Engineer: The target is tail completion protein gp17 from Pseudomonadota.

Target sequence: MEEDLRALLIADAGVAAAVAARVSWGGRPQGSDLPAILLHLVARPGAHLLDGPSGLVESRVQVDCWGRTYAGAKLAARAAERALDGFGRVGSGVIGGTRFQGIFRIVSRDMSEARIVDGGDVVEQLFATSMDFSIRHQEEP

Starting minibinder: SPEFWEAFREFAEDSIEDFFDDEEDQEELLERLDELFDEFENDDDFAEARAKIFAKFIKLVDEFLNN

Predicted structure:
Amino acid sequence: MEEDLRALLIADAGVAAAVAARVSWGGRPQGSDLPAILLHLVARPGAHLLDGPSGLVESRVQVDCWGRTYAGAKLAARAAERALDGFGRVGSGVIGGTRFQGIFRIVSRDMSEARIVDGGDVVEQLFATSMDFSIRHQEEP
Amino acid sequence: SPEFWEAFREFAEDSIEDFFDDEEDQEELLERLDELFDEFENDDDFAEARAKIFAKFIKLVDEFLNN
Repeated sequence: MEEDLRALLIADAGVAAAVAARVSWGGRPQGSDLPAILLHLVARPGAHLLDGPSGLVESRVQVDCWGRTYAGAKLAARAAERALDGFGRVGSGVIGGTRFQGIFRIVSRDMSEARIVDGGDVVEQLFATSMDFSIRHQEEP
Repeated sequence: SPEFWEAFREFAEDSIEDFFDDEEDQEELLERLDELFDEFENDDDFAEARAKIFAKFIKLVDEFLNN
């Protein structure tokens, strides 16, 4: 699922314009350009997975869109939301080995991070829009 | 890639409408957006043009948010 969700995002025209291929799981590379998207699996489906014929799984993914400005973060987040929200409700929903049955946004929040140097001065302020998505998916036969 | 430019234009116009309530600001931003598309629509280096137009659009939106 993870690789195919990343591929979905990178294939989207708006996301590619905003972040190119800067979509990564877990954490961003040091010194990477912004805007960029970070993906985090918030809940693992294994404890709730039914060993049944459908194989349907519901995962919760946190999508963090970082920018050097507030506008950069918000626009990257908007592009990601447009790519993800409602995906799989119309059409096949298949990306690689994953069939997406539906993706929808649960919540959105703004964040910021300040880098402080000796003396307490703020050297850099980064902005993020963080969104949680519910993702219904199954392995493609 | 006419499909990309049309999709990005729709995205940018919708974003302007969502972020700004003032009709005068929206109209000015939409005109400046049209100028950006005219600048890049004929660029043969699609990947580079795509990155440049988005960076300029971010800067444009940021200017209006901080005014």

Analyst: Every structure here is computed, and every verdict on binding is a prediction from scoring a modeled interface, not a measurement.

Engineer: What does S15Y do in the binder's first helix?

Analyst: The starting design has no reliable placement on the target, so Ser15's contacts are unknown. The change is predicted to diminish binding. The variant cannot be placed either, leaving the cause open.

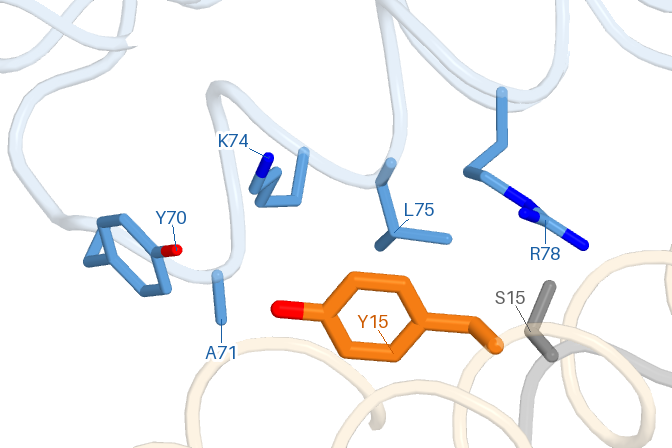
S15Y near target Lys74, Leu75 and Arg78, with the old side chain gray, the new one orange and target residues blue. These views use one predicted model apiece and draw its polar contacts as dashes; the discussion ignores those that don't recur across predictions.

Engineer: And F4V in helix 1 with D62S in helix 3?

Analyst: Neither original residue has known partners. The pair underperforms the start in silico, with no dependable structure to say why.

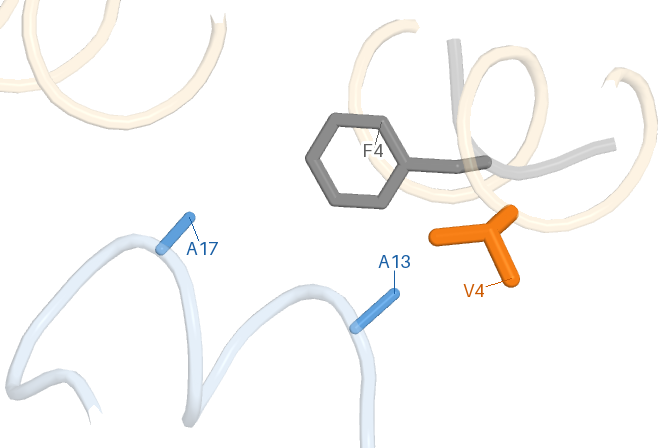
F4V beside target Ala13 and Ala17.

Engineer: What about F19Y in helix 1, plus I58M and D62G in helix 3?

Analyst: The old contacts are again unresolved. This design is inferior by the score, and its uncertain docking singles out no change.

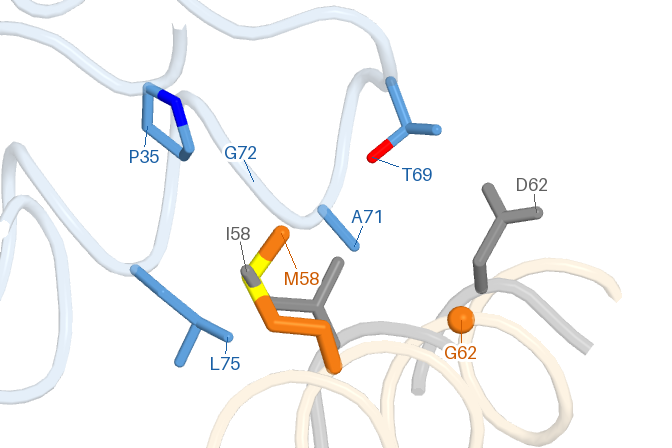
I58M and D62G near target Pro35, Thr69 and Gly72.

Engineer: Suppose helix 1 takes F4A and S15N, and a loop takes D43M?

Analyst: From the same unplaced start, the result is less likely to bind, by the model. No clear interface emerges to explain it.

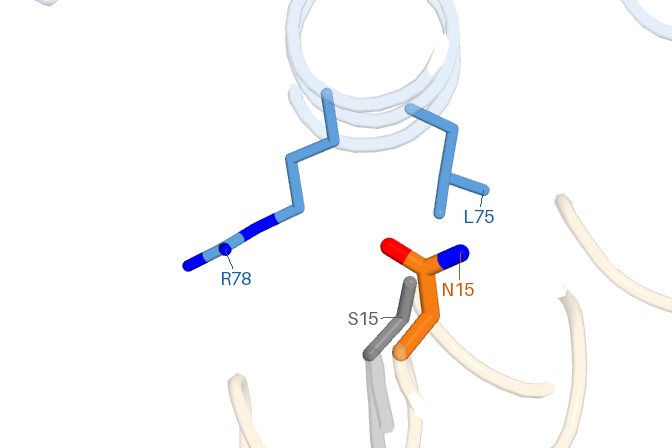
S15N with target Leu75 and Arg78.

Engineer: Does E3A, early in helix 1, matter?

Analyst: Glu3's surroundings are unknown, and the design scores about level with the start, which remains the incumbent. Ala3 makes no lasting contact with the target.

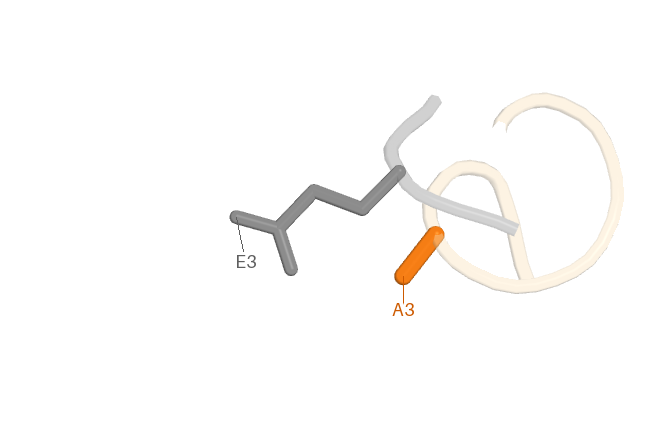
E3A, with no target residue close enough to draw.

Engineer: How do R50H, F54Y and V61L fare together in helix 3?

Analyst: None of the old residues has established contacts. The trio is expected to reduce affinity, and the complex stays too uncertain to interpret.

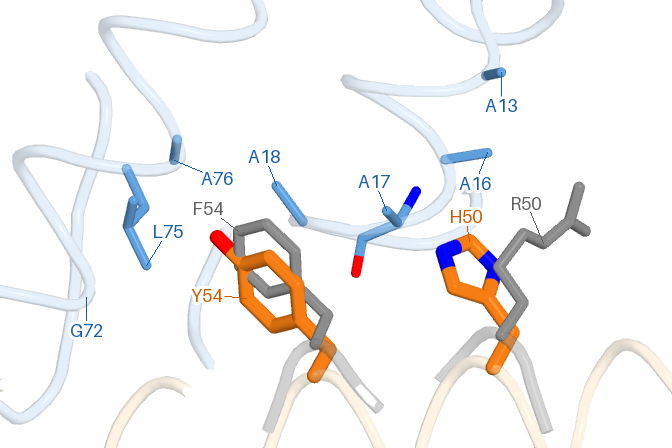
F54Y and R50H near target Ala13, Ala17 and Leu75.

Engineer: And R50M alone?

Analyst: Arg50 has no assignable partner. This change is predicted to boost binding, making a new incumbent. The binder now has a credible placement, with Met50 against target Ala17. A flexible nonpolar chain probably suits that methyl group better than a charged one does.

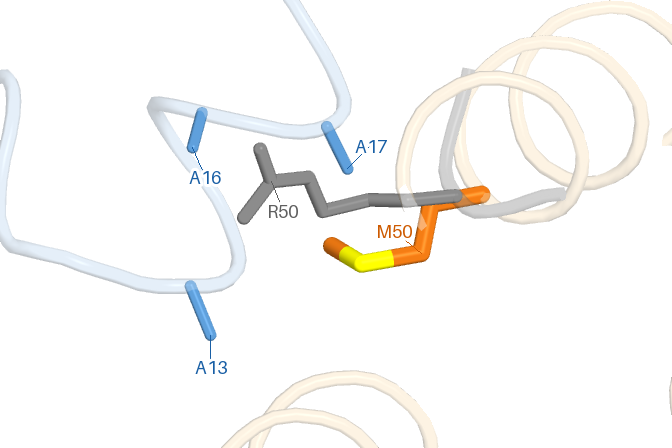
R50M beside target Ala13, Ala16 and Ala17.

Engineer: What happens when F54Y is added to that?

Analyst: Phe54 rests on target Ala17, Ala18 and Leu75. Tyrosine underperforms in silico, and the placement becomes unreliable. Its hydroxyl may be costly to bury among side chains that offer no hydrogen bond.

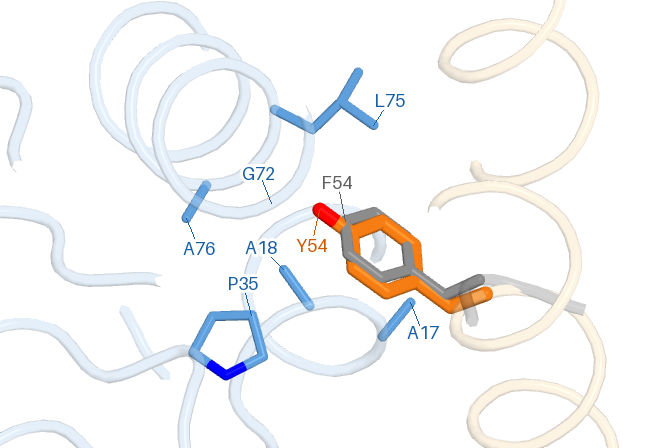
F54Y among target Ala17, Ala18 and Leu75.

Engineer: How about F11I in helix 1 with A51V in helix 3?

Analyst: Phe11 lies against target Gly14, Arg78, Ala79 and Arg82, while Ala51 grazes target Ala17. The design is far less likely to bind, by the model, and has no settled position. Losing the broad ring could hurt, as could putting beta-branched residues in helices, but the effects cannot be separated.

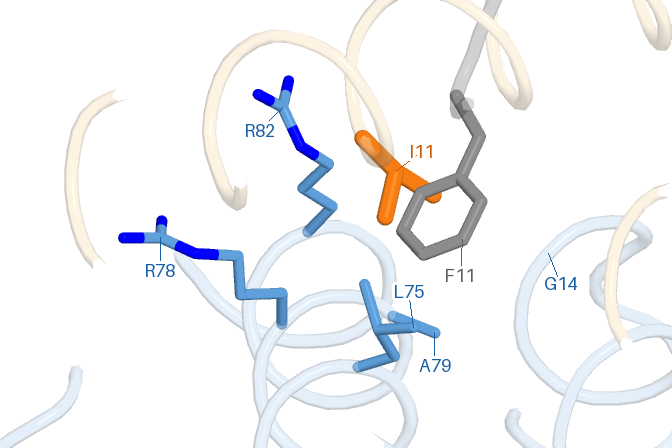
F11I near target Gly14, Arg78, Ala79 and Arg82.

Engineer: And F11H by itself?

Analyst: Replacing Phe11 on that same patch is predicted to diminish binding. Docking again turns uncertain. Histidine keeps a ring but is smaller and more polar, which suggests the site prefers a large nonpolar face.

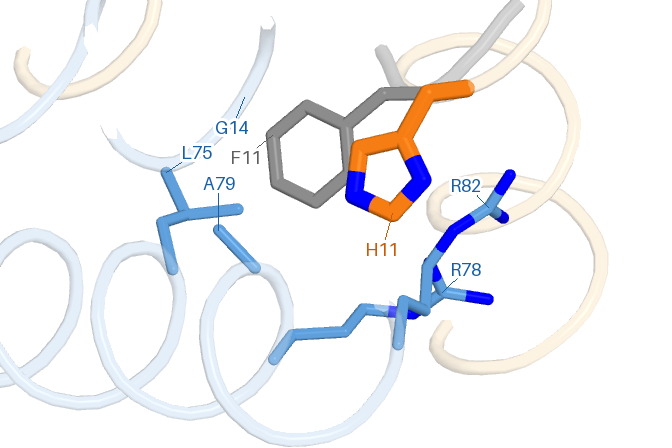
F11H laid onto the earlier design's pose, near target Gly14, Arg78 and Arg82.

Engineer: What does F4N do?

Analyst: Phe4 covers target Ala11, Asp12, Ala13 and Ala16. Asparagine is superior by the score and is carried forward. Asn4 touches only target Ala13; binder Phe11 also loses target Gly14, and Met50 loses target Ala17. Those losses don't explain the gain, though a polar residue may suit this spot near the binder's tip.

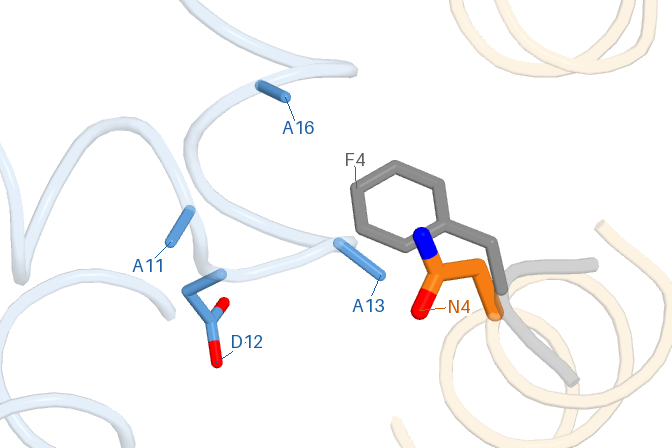
F4N beside target Ala11, Asp12, Ala13 and Ala16.

Engineer: What about F19D?

Analyst: Phe19 leans on target Lys74, Leu75 and Arg78. Aspartate is expected to reduce affinity. It forms a salt bridge with target Arg78, but binder Ser15 loses its hydrogen bond to that arginine, and Asp62 leaves target Thr69. The new charge pair apparently cannot repay those losses and the missing nonpolar contact.

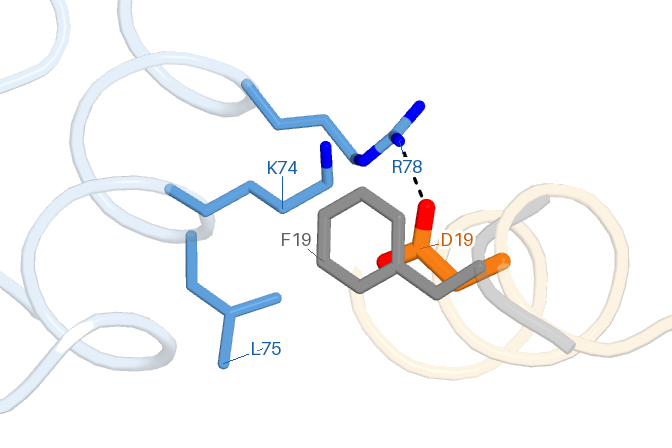
F19D with target Lys74, Leu75 and Arg78.

Engineer: How does a design with F8L, S15N and I58V compare?

Analyst: In helix 1, Phe8 meets target Ala17 and Ser15 hydrogen-bonds to target Arg78; in helix 3, Ile58 sits on target Pro35, Ala71 and Gly72. The model sees little difference, so the incumbent stays. Leu8 keeps the old contact, Asn15 keeps the hydrogen bond while touching target Leu75 and Arg78, and Val58 trades target Pro35 for Leu75. Binder Met50 gains target Ala13. The replacements seem to fill much the same roles.

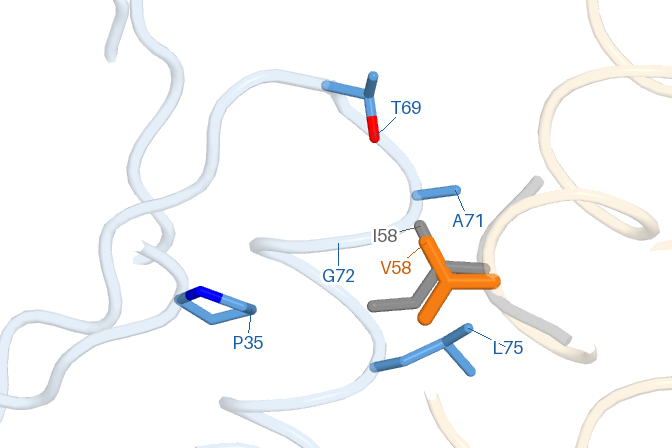
I58V near target Pro35, Ala71, Gly72 and Leu75.

Engineer: And N4M, with I58W and L65A in helix 3?

Analyst: Asn4 touches target Ala13, Ile58 the patch around target Gly72, and Leu65 target Tyr70. This design is far inferior by the score, with no trustworthy arrangement. Tryptophan may be too bulky there, or alanine too short to reach the tyrosine, but no change is isolated.

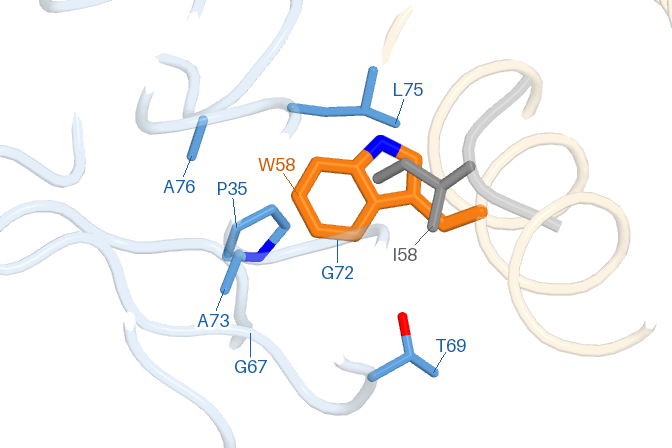
I58W among target Pro35, Thr69, Gly72 and Leu75.

Engineer: What comes of F19L with E24D in helix 2?

Analyst: Phe19 contacts target Lys74, Leu75 and Arg78, whereas Glu24 has no consistent partner. The pair outperforms the incumbent in silico, and both are kept. Leu19 just brushes target Lys74 and Leu75, and Asp24 stays off the interface. A smaller nonpolar residue at 19 might ease crowding, but the contacts settle neither the cause nor the credit.

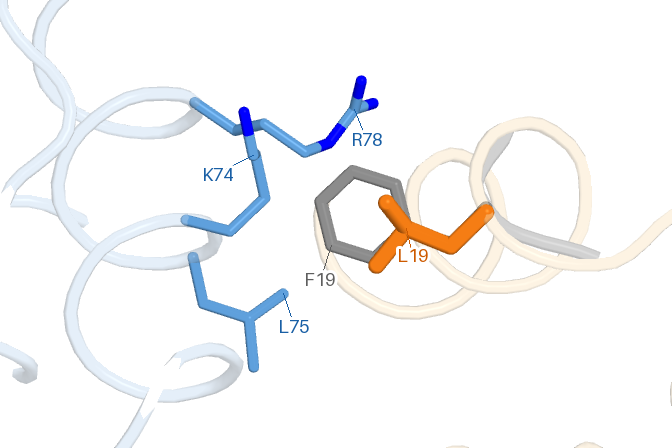
F19L beside target Lys74, Leu75 and Arg78.

Engineer: What is the effect of N4R?

Analyst: Asn4 rests on target Ala13. Predicted binding is about unchanged, so asparagine stays. Arg4 keeps that contact and hydrogen-bonds to the backbone of target Ala11, while binder Asp14 gains target Arg82. Immobilizing a long side chain may offset the extra bond.

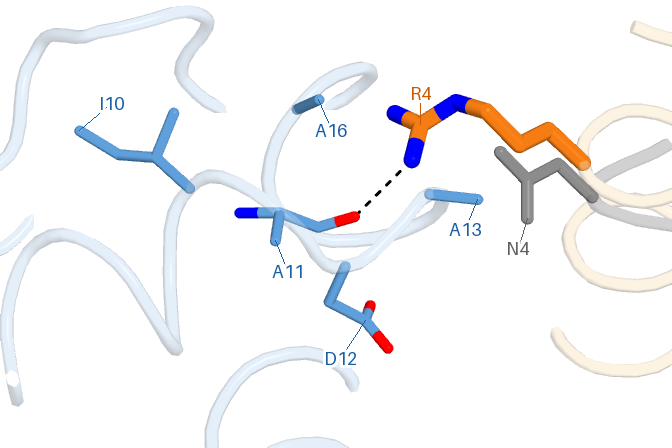
N4R near target Ala11, Asp12 and Ala13.

Engineer: And A51M?

Analyst: Ala51 only skims target Ala17. The design roughly ties the incumbent in silico and is not kept. Met51 presses more fully on that alanine, perhaps adding little because binder Phe8 and Phe54 already cover it.

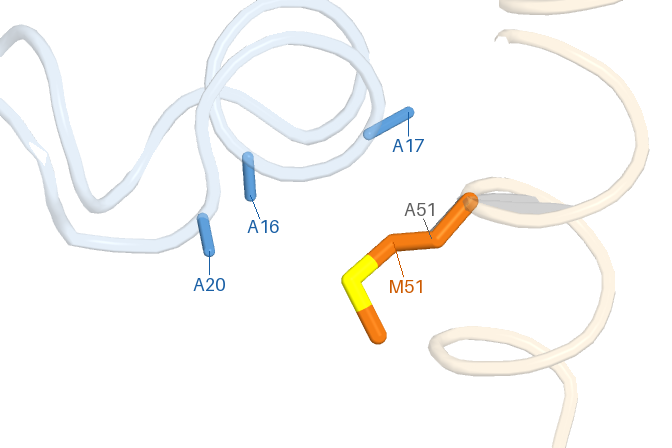
A51M with target Ala16, Ala17 and Ala20.

Engineer: How does L65M do, near the end of helix 3?

Analyst: Leu65 now lies against target Tyr70 and Ala71. Methionine is expected to enhance affinity and joins the incumbent. It has the same partners, while binder Ile58 loses target Ala71. The contacts don't show why it helps; an unbranched, sulfur-bearing chain may fit the aromatic ring better.

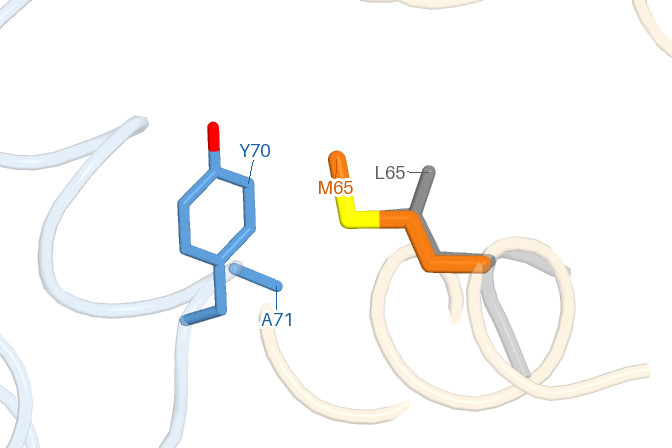
L65M beside target Tyr70 and Ala71.

Engineer: What about A7S and F8L in helix 1, with D43M in the loop?

Analyst: Ala7 lightly touches target Arg82, Phe8 meets target Ala17, and Asp43 has no stable target contact. This design is more likely to bind, by the model, so all three are kept. Leu8 still meets target Ala17, while Ser7 and Met43 hold no steady contact. The gain is unexplained, and none of these changes appears alone.

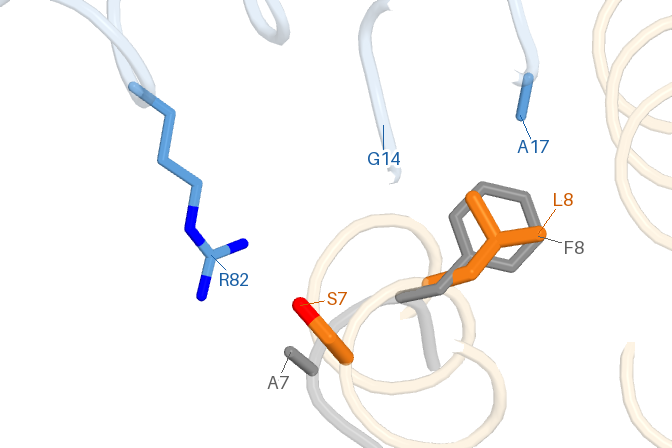
F8L and A7S near target Gly14, Ala17 and Arg82.

Engineer: Which design is best overall?

Analyst: This one, which is far superior to the start by the score and has a confidently predicted interface. It carries F4N, A7S, F8L, F19L, E24D, D43M, R50M and L65M.

Final sequence: SPENWESLREFAEDSIEDLFDDEDDQEELLERLDELFDEFENMDDFAEAMAKIFAKFIKLVDEFMNN

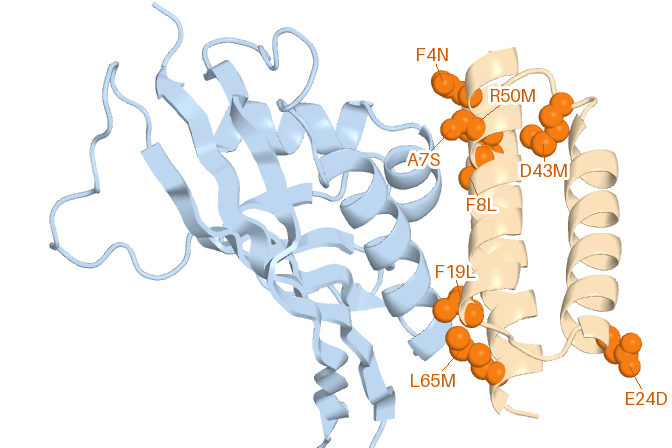
The final complex, with the target pale blue, the binder pale orange and side chains that differ from the start as orange spheres.

Engineer: So what does this target want from a binder?

Analyst: The predictions favor nonpolar side chains over its alanine-rich helices. From binder helix 3, Met50 covers target Ala13, and Phe54 covers target Ala17 and Ala18. Phe54 also joins Phe57, Ile58 and Val61 around target Leu75. Further along, Asp62 meets target Thr69, and Met65 meets target Tyr70 and Ala71. Single changes support methionine at 50 and 65 and phenylalanine at 54.

Binder helix 1 handles the target's arginines. Phe11 lies across target Arg78, Ala79 and Arg82, Ser15 hydrogen-bonds to Arg78, and binder Asp14 and Asp18 form salt bridges with Arg82 and Arg78 respectively, though neither aspartate is ever varied. The model prefers a polar residue at binder position 4 and accepts leucine at 8 and 19.

It disfavors added polarity on the rings at 11 and 54, and aspartate at 19 despite its salt bridge. Tryptophan at 58 and alanine at 65 are suspect, though only from a combined change. Extra contacts alone, as with Arg4 or Met51, do not raise predicted affinity.